Substitutions in a minibinder designed against an ABM domain-containing protein

The target is an ABM domain-containing protein.

Target sequence: MYARITHVKMTDVKAAVERINENKHLMTEMTGWISSRIVQVSDDEAMGIGFFQTKEDYEASEEQFGKIMGVMKDFMAGPPDVKSGNVLFHHEA

Starting binder sequence: VRTFKEALEEMSEEELIEFLRFFARFYLMFLAKGDEEGLEEARDILEAIRAIAEELERRRRRRQ

Co-folded model of the target and the binder:
């Protein structure tokens, strides 16, 4: 399992999330996509966390990620910080 | 609620350059696809690139 973590300052976090909800197909169309979470970490900051079956699926998602960044650009208040890596611990209740 | 243009005006020059590099990567990726969809996505990303470049140029002119 592989994850992308995107930390972004936003002009309006709730409006940005509404825009994502209107464009969910950009995520659900990614091969090997498992799930995503969007966490508000302050009044003007969000962290998006996307999970993929494999690193290869994550790498193939780059095009759709670019489309998501394009859809979100009007809400960005700073350059996104993007990190990725292997999920080393996963347990569900 | 501030606009994208207003947010650019508040960023440091270093942040603006980093933001430009972020969009340029996707711009080049979409151009490399070369199909109609890729060119359309590239045009959309270019709008953000232009806005960032205009802010950097506005600051340069004010320093003269």
């Amino acid at each position: 399992m592989y994850a992308r973590i995107t930390h972004v300052k936003m002009t309006d976090v709730k409006a940005a999330v509404e825009r994502i909800n209107e464009n969910k197909h950009l995520m659900t169309e990614m091969t090997g996509w498992i799930s995503s979470r969007i966490v508000q970490v302050s009044d003007d900051e969000a962290m998006g966390i996307g999970f993929f079956q494999t690193k290869e699926d994550y790498e193939a998602s780059e095009e759709q990620f670019g489309k998501i960044m394009g859809v979100m650009k009007d809400f960005m208040a700073g350059p996104p910080d993007v990190k990725s890596g292997n999920v080393l611990f996963h347990h569900e209740a | 609620v501030r606009t994208f243009k207003e947010a650019l005006e508040e960023m440091s020059e270093e942040e603006l350059i980093e933001f430009l590099r972020f969009f340029a990567r996707f711009y080049l990726m979409f151009l490399a696809k070369g199909d109609e969809e890729g060119l359309e996505e590239a045009r959309d990303i270019l709008e953000a690139i232009r806005a960032i470049a205009e802010e950097l140029e506005r600051r340069r002119r004010r320093r003269q």

All structures and changes in binding described here are computational predictions, not laboratory measurements.

Trial 1 changes the binder's glutamate 41 to glutamine, in helix 3, where the glutamate lies against target Lys67. Predicted binding is essentially unchanged, so the starting design remains the incumbent, the best design so far, which is replaced only when a trial improves on it. Gln41 keeps the contact, suggesting that a negative charge is not needed here.

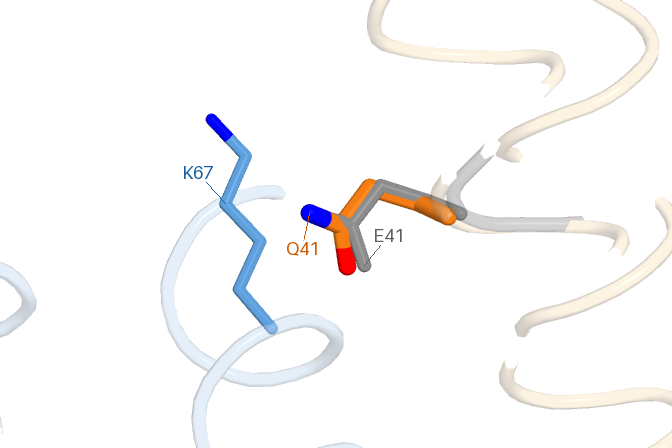
Binder glutamate 41 (gray) to glutamine (orange), with target Lys67 (blue). Throughout, dashed lines are the polar contacts of just the one model drawn; a bond that most other predictions lack is treated as absent in the text.

Trial 2 changes phenylalanine 26 to lysine in binder helix 2, replacing a ring that rests on target Glu62, Phe65 and Gly66. The modelled interface deteriorates sharply. Lys26 still meets Phe65 and Gly66 and forms a salt bridge with Glu62, but the bridges from binder Arg25 to target Glu62 and from binder Asp44 to target Lys73 disappear. A flexible, charged chain is probably a poor cover for the flat, nonpolar patch around the glycine.

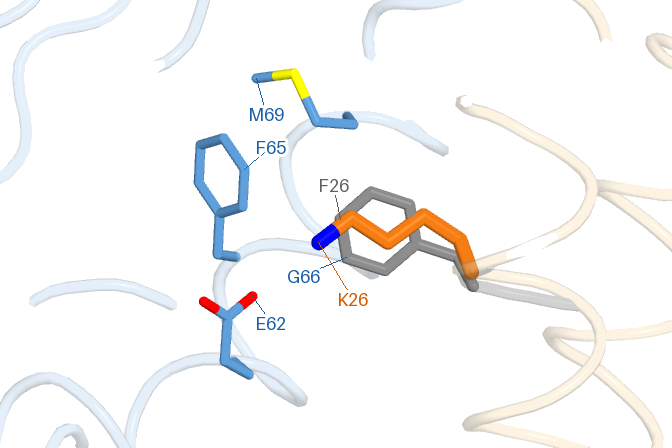
Binder phenylalanine 26 to lysine, with target Glu62, Phe65, Gly66 and Met69.

In trial 3, the substitution is arginine 25 to methionine, at a helix 2 position that forms a salt bridge with target Glu62. Predicted binding holds about level, and the incumbent stays. Met25 only grazes Glu62, so the bridge appears to contribute little.

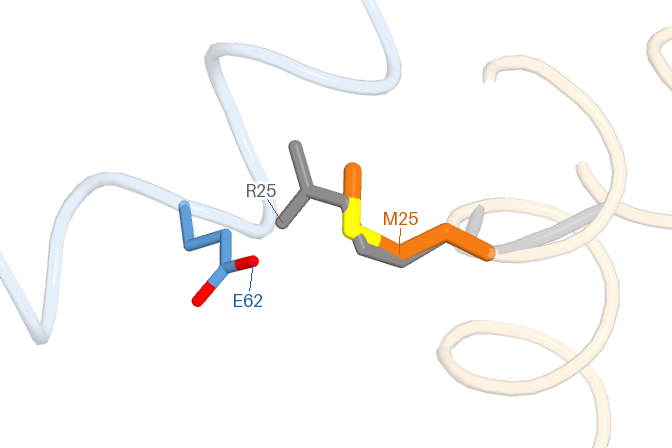
Binder arginine 25 to methionine, with target Glu62.

Trial 4 converts glutamate 15 to histidine, early in helix 2, where the binder touches Pro79 in a target loop. There is no appreciable change in the modelled interface. His15 lies against the same proline, a contact that either side chain seems able to supply.

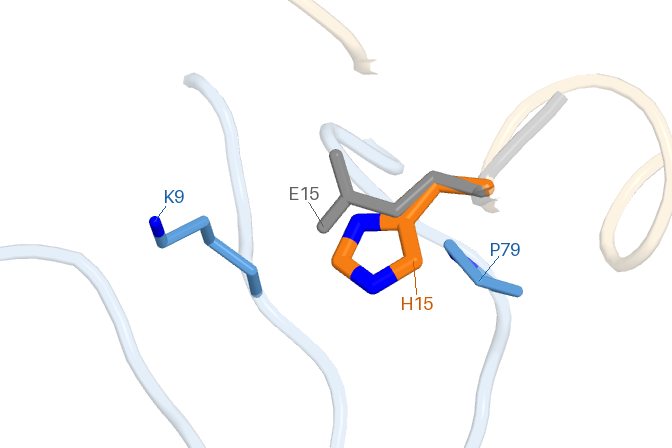
Binder glutamate 15 to histidine, with target Lys9 and Pro79.

Binder Phe22, in helix 2, sits against target Met69 and Pro80, and trial 5 changes this phenylalanine to valine. Predicted binding is weaker. Val22 reaches Pro80 but not Met69, while binder Phe23 picks up target Met76. The short side chain probably leaves part of this hydrophobic site unfilled.

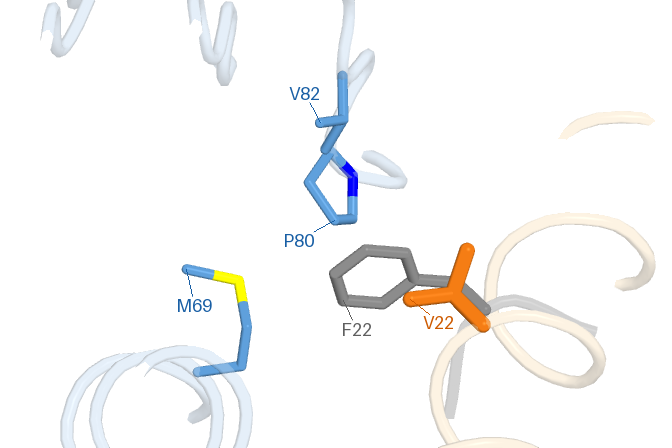
Binder phenylalanine 22 to valine, with target Met69, Pro80 and Val82.

Trial 6 changes phenylalanine 22 to tyrosine, adding a hydroxyl to the ring that contacts target Met69 and Pro80. The result is much weaker predicted binding. Both contacts persist and binder Phe23 gains target Met76, so the contacts alone do not explain the loss. One possibility is that the hydroxyl is costly to bury among nonpolar side chains.

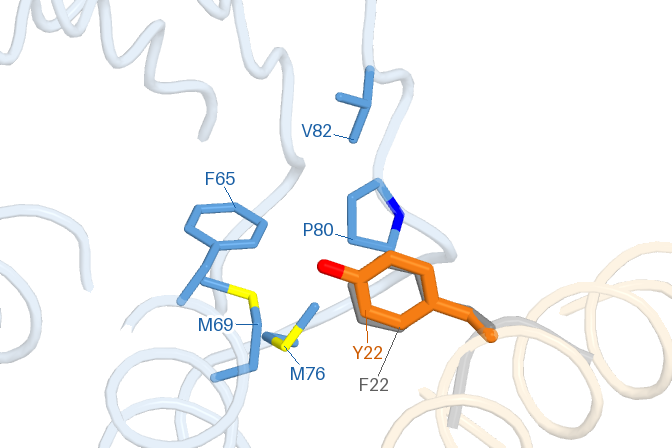
Binder phenylalanine 22 to tyrosine, with target Phe65, Met69, Met76, Pro80 and Val82.

Trial 7 takes phenylalanine 22 to tryptophan, again beside target Met69 and Pro80. The modelled interface deteriorates, and the incumbent keeps Phe22. Trp22 touches both residues, but binder Glu15 comes away from target Pro79, perhaps because the larger ring shifts the helix. With smaller, larger and more polar replacements all faring worse, the site seems to fit phenylalanine closely.

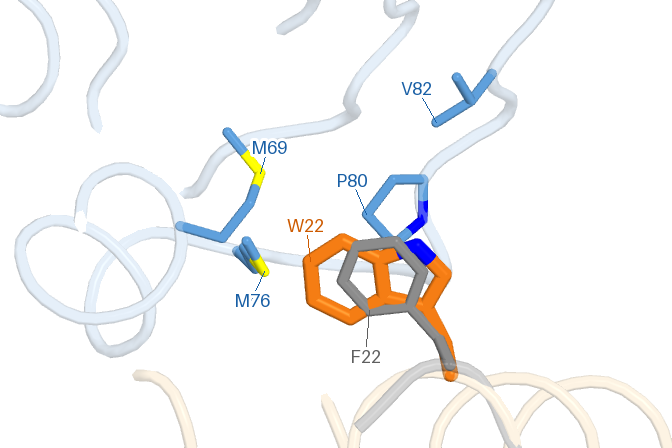
Binder phenylalanine 22 to tryptophan, with target Met69, Met76, Pro80 and Val82.

In trial 8, phenylalanine 23 to lysine replaces a helix 2 ring that lies along target Lys73. Predicted binding becomes far weaker. Lys23 makes only glancing contact with target Met69 and Lys73, and binder Phe4, Ala7 and Phe19 lose target Asp74, Ala77 and Gly78, respectively. New contacts from binder Phe22 to target Phe65 and binder Phe30 to target Glu63 do not compensate. The ring probably covers the hydrocarbon stem of the target lysine, whereas a second lysine offers less surface and a repelling charge.

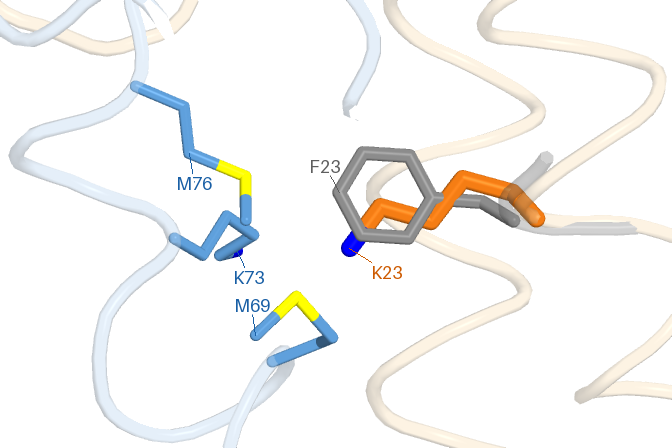
Binder phenylalanine 23 to lysine, with target Met69, Lys73 and Met76.

Trial 9 changes lysine 33 to glutamate, late in helix 2, where the lysine leans on target Glu63 and forms a salt bridge with it. The modelled interface is about as good as before. Glu33 still touches Glu63 despite their like charges, while binder Glu37 is no longer near that residue. Screening by water, or the exchange of one repulsion for another, may explain the tolerance.

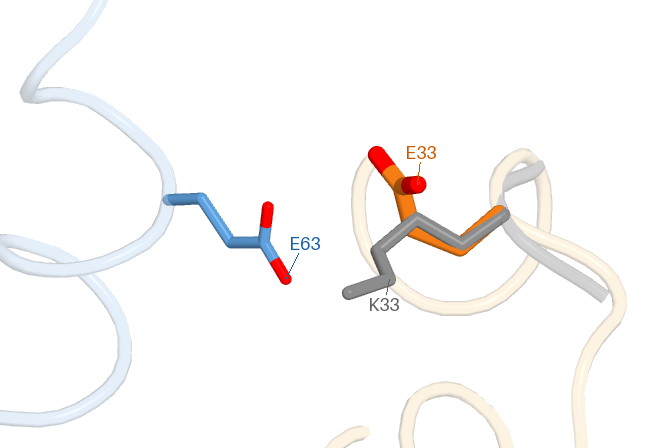
Binder lysine 33 to glutamate, with target Glu63.

Trial 10 converts phenylalanine 30 to methionine, at a helix 2 position covering target Gly66 and Lys67. Predicted binding weakens. Met30 touches target Glu63 and Lys67 but leaves Gly66, and binder Phe4 and Ala7 lose their contacts. Binder Glu41 and Glu47 gain salt bridges to target Lys67 and Lys73, respectively, without making up the difference. A broad ring probably suits the backbone exposed at the glycine better than a narrow chain does.

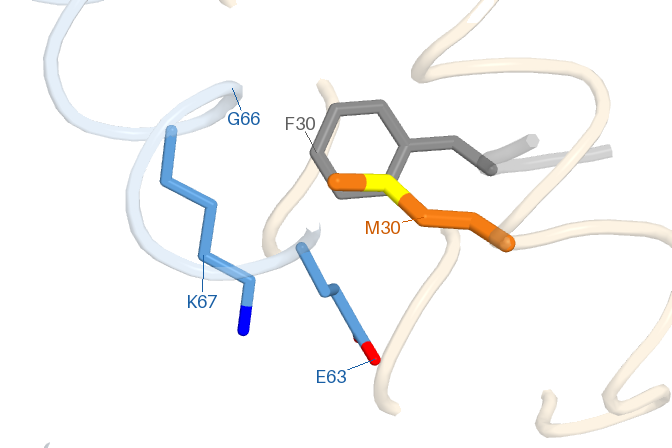
Binder phenylalanine 30 to methionine, with target Glu63, Gly66 and Lys67.

In trial 11, lysine 33 to aspartate puts a short acidic side chain in place of the salt bridge partner of target Glu63. Predicted binding is much the same, and Lys33 stays in the incumbent. Asp33 sits near the like charge of Glu63, binder Glu37 no longer does, and binder Phe30 gains a contact with it. Both charge reversals suggest that this bridge is dispensable.

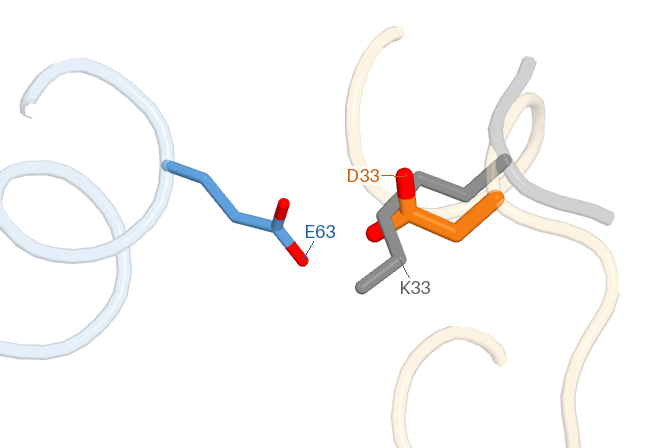
Binder lysine 33 to aspartate, with target Glu63.

Trial 12 changes arginine 25 to alanine, trimming the side chain that pairs with target Glu62 to a methyl group. The modelled interface neither improves nor deteriorates noticeably. Ala25 has no consistent contact with the target, which suggests that neither length nor charge matters much here.

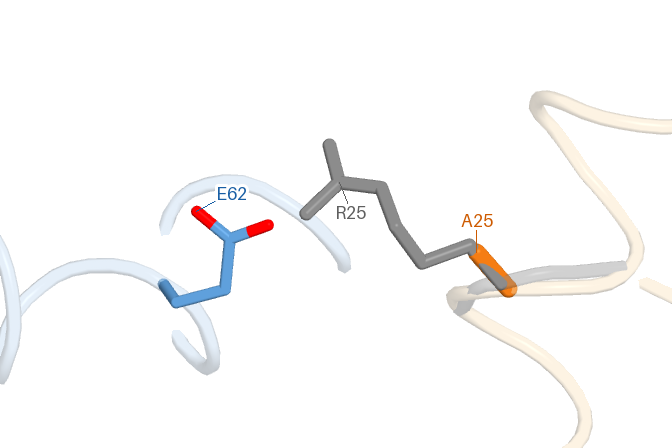
Binder arginine 25 to alanine, with target Glu62.

Trial 13 changes methionine 11 to leucine in the loop between binder helices 1 and 2, where the methionine touches target Ala77 and Gly78. Predicted binding is stronger, and the Leu11 design becomes the incumbent. Leucine keeps both contacts, and binder Phe23 gains target Met76. That gain also accompanies two unfavorable substitutions at position 22, so it is not a sufficient explanation. The branched, less flexible leucine may seat the binder more snugly against the target loop.

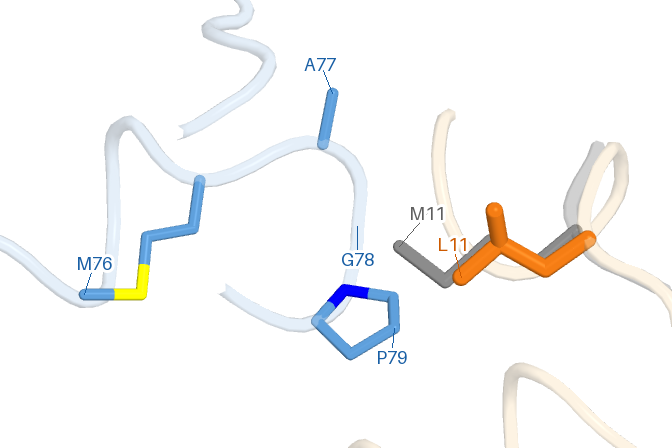
Binder methionine 11 to leucine, with target Met76, Ala77, Gly78 and Pro79.

Trial 14 takes methionine 29 to tyrosine, at a helix 2 position lying across target Glu62 and Glu63. Relative to the new incumbent, the modelled interface deteriorates. Tyr29 contacts Glu63 and forms a hydrogen bond with it but loses Glu62, and binder Phe30 also meets Glu63. A hydrogen bond that competes with water may not repay the lost fit of the methionine.

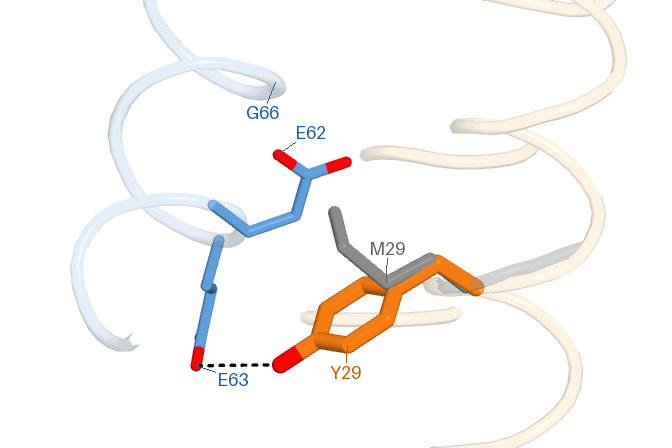
Binder methionine 29 to tyrosine, with target Glu62, Glu63 and Gly66.

In trial 15, the substitution is glutamate 41 to tyrosine, at the helix 3 position against target Lys67. The modelled interface improves, and Tyr41 joins Leu11 in the incumbent. The tyrosine also rests on Lys67, and the only addition elsewhere is binder Arg2 approaching the like charge of target Lys9, so no new partner explains the gain. Since glutamine makes no difference here, the benefit probably comes from a broad ring along the lysine stem rather than from removing the charge.

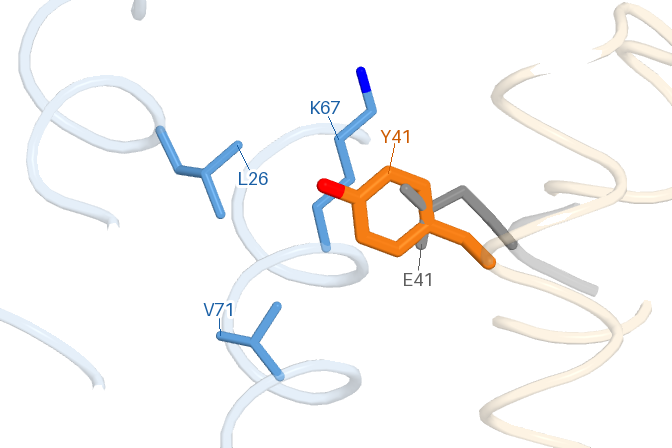
Binder glutamate 41 to tyrosine, with target Leu26, Lys67 and Val71.

Trial 16 changes arginine 25 to glutamate, reversing the charge that pairs with target Glu62. Predicted binding stays about where it is, and the substitution is not kept. Glu25 makes no lasting contact, while binder Arg2 gains a salt bridge with target Asp44. The glutamate can presumably avoid repulsion by turning toward solvent.

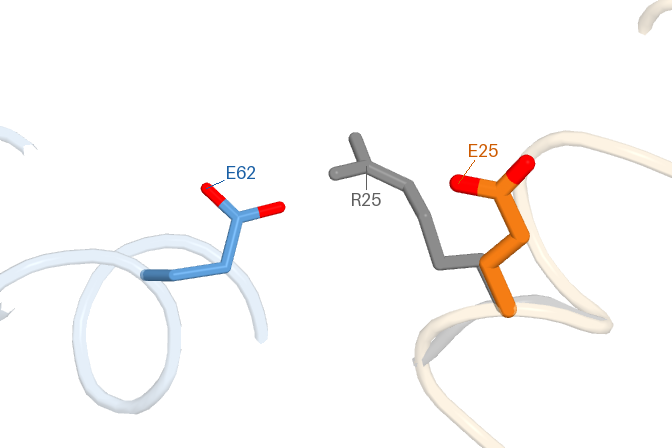
Binder arginine 25 to glutamate, with target Glu62.

Trial 17 converts glutamate 37 to lysine in helix 3, where the glutamate forms a salt bridge with target Lys67 and also lies near the negative charge of target Glu63. Weaker predicted binding follows. Lys37 finds no stable partner, although binder Glu47 gains contact with target Lys73. The attraction to Lys67 probably outweighs the repulsion from Glu63, and a lysine here may itself be pushed away by Lys67.

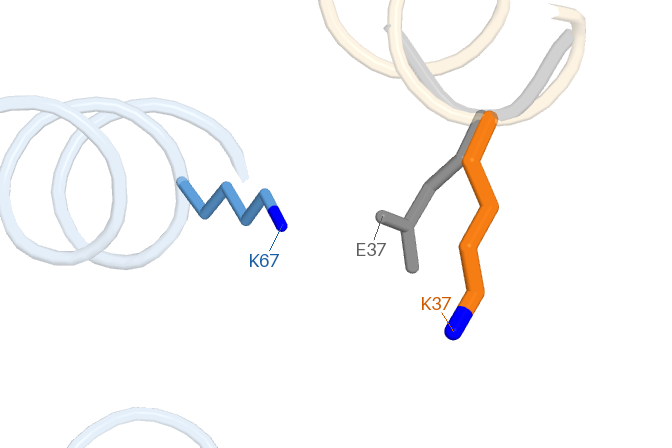
Binder glutamate 37 to lysine, with target Lys67.

In trial 18, arginine 25 to glycine removes the entire side chain that reaches target Glu62. The modelled interface is comparable to that of the incumbent, which retains Arg25. Gly25 has no regular contact with the target. Binder Arg2 leaves target Lys9 and pairs with target Asp44, while binder Phe26 and Glu47 gain target Met69 and Lys73, respectively. Although glycine tends to destabilize helices, every replacement tried here is tolerated, suggesting a peripheral position.

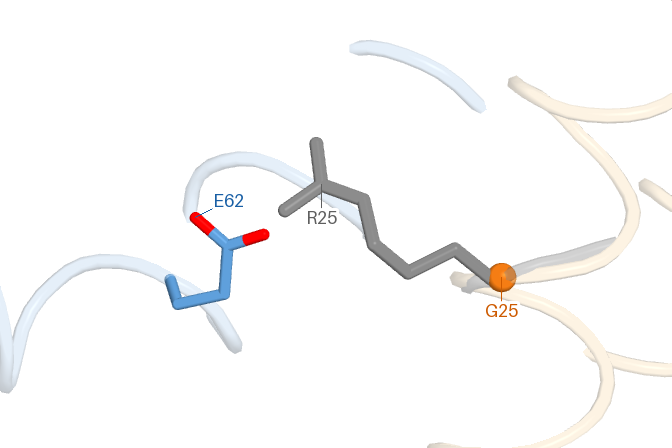
Binder arginine 25 to glycine, with target Glu62.

Trial 19 changes the binder's aspartate 44 to leucine in helix 3. This aspartate forms a salt bridge with target Lys73 in the starting design but only brushes it in the incumbent. Predicted binding strengthens, and the substitution is kept. Leu44 lies against target Gly70 and Lys73, and binder Glu47 also meets Lys73. Farther away, binder Arg2 gains a backbone hydrogen bond with target Thr11 and a salt bridge with target Asp44. Leucine probably fills the shallow space over the glycine, where a carboxylate would be costly to bury.

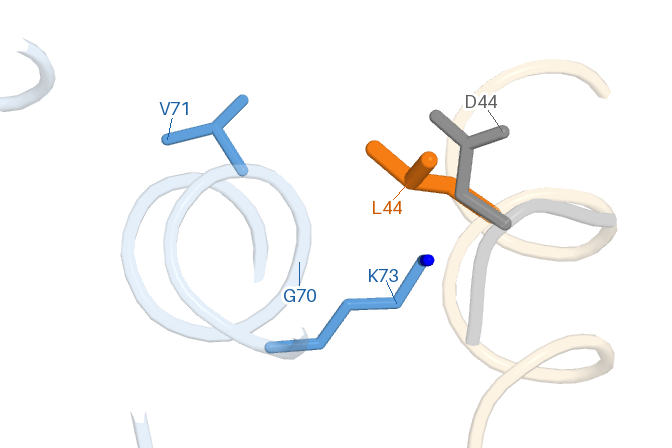
Binder aspartate 44 to leucine, with target Gly70, Val71 and Lys73.

The best design overall combines methionine 11 to leucine, glutamate 41 to tyrosine and aspartate 44 to leucine. Its predicted binding is much stronger than that of the starting design, and its interface is modelled with confidence.

Final binder sequence: VRTFKEALEELSEEELIEFLRFFARFYLMFLAKGDEEGLEYARLILEAIRAIAEELERRRRRRQ

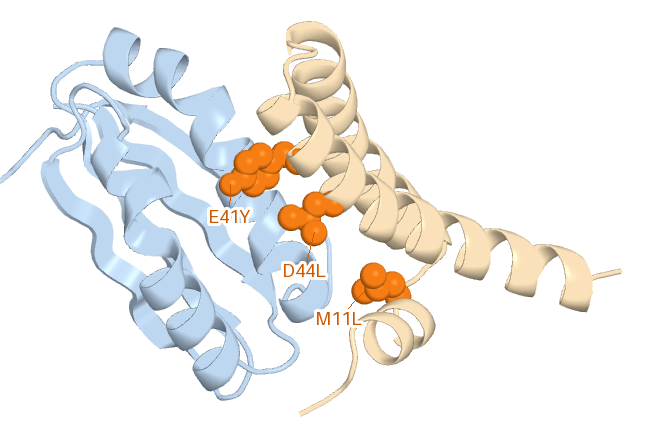
The final complex, with the target in pale blue, the binder in pale orange and the side chains that differ from the start as orange spheres.

Against this target, the predictions favor a binder that lays well-fitted nonpolar side chains along the target's helical stretch from Glu62 to Asp74 and the loop from Met76 to Pro80. Binder Phe22, Phe23, Phe26 and Phe30 appear to carry the interface, covering target Phe65, Gly66, Met69, Pro80 and the side chains of Lys67 and Lys73. Binder Phe19 also lies across the loop, though its role is untested. Around this core, the predictions favor leucine at binder position 11 beside target Gly78, tyrosine at 41 against target Lys67 and leucine at 44 over target Gly70, along with the original methionine at 29.

Charge seems to matter selectively. Glutamate is preferred to lysine at binder position 37, opposite target Lys67, whereas the salt bridges from binder positions 25 and 33 can each be given up with little predicted effect. The substitutions most to be avoided are lysine at 23 or 26 and tyrosine at 22, followed by valine or tryptophan at 22, methionine at 30 and tyrosine at 29. In these models, an added salt bridge or hydrogen bond does not make up for lost nonpolar fit.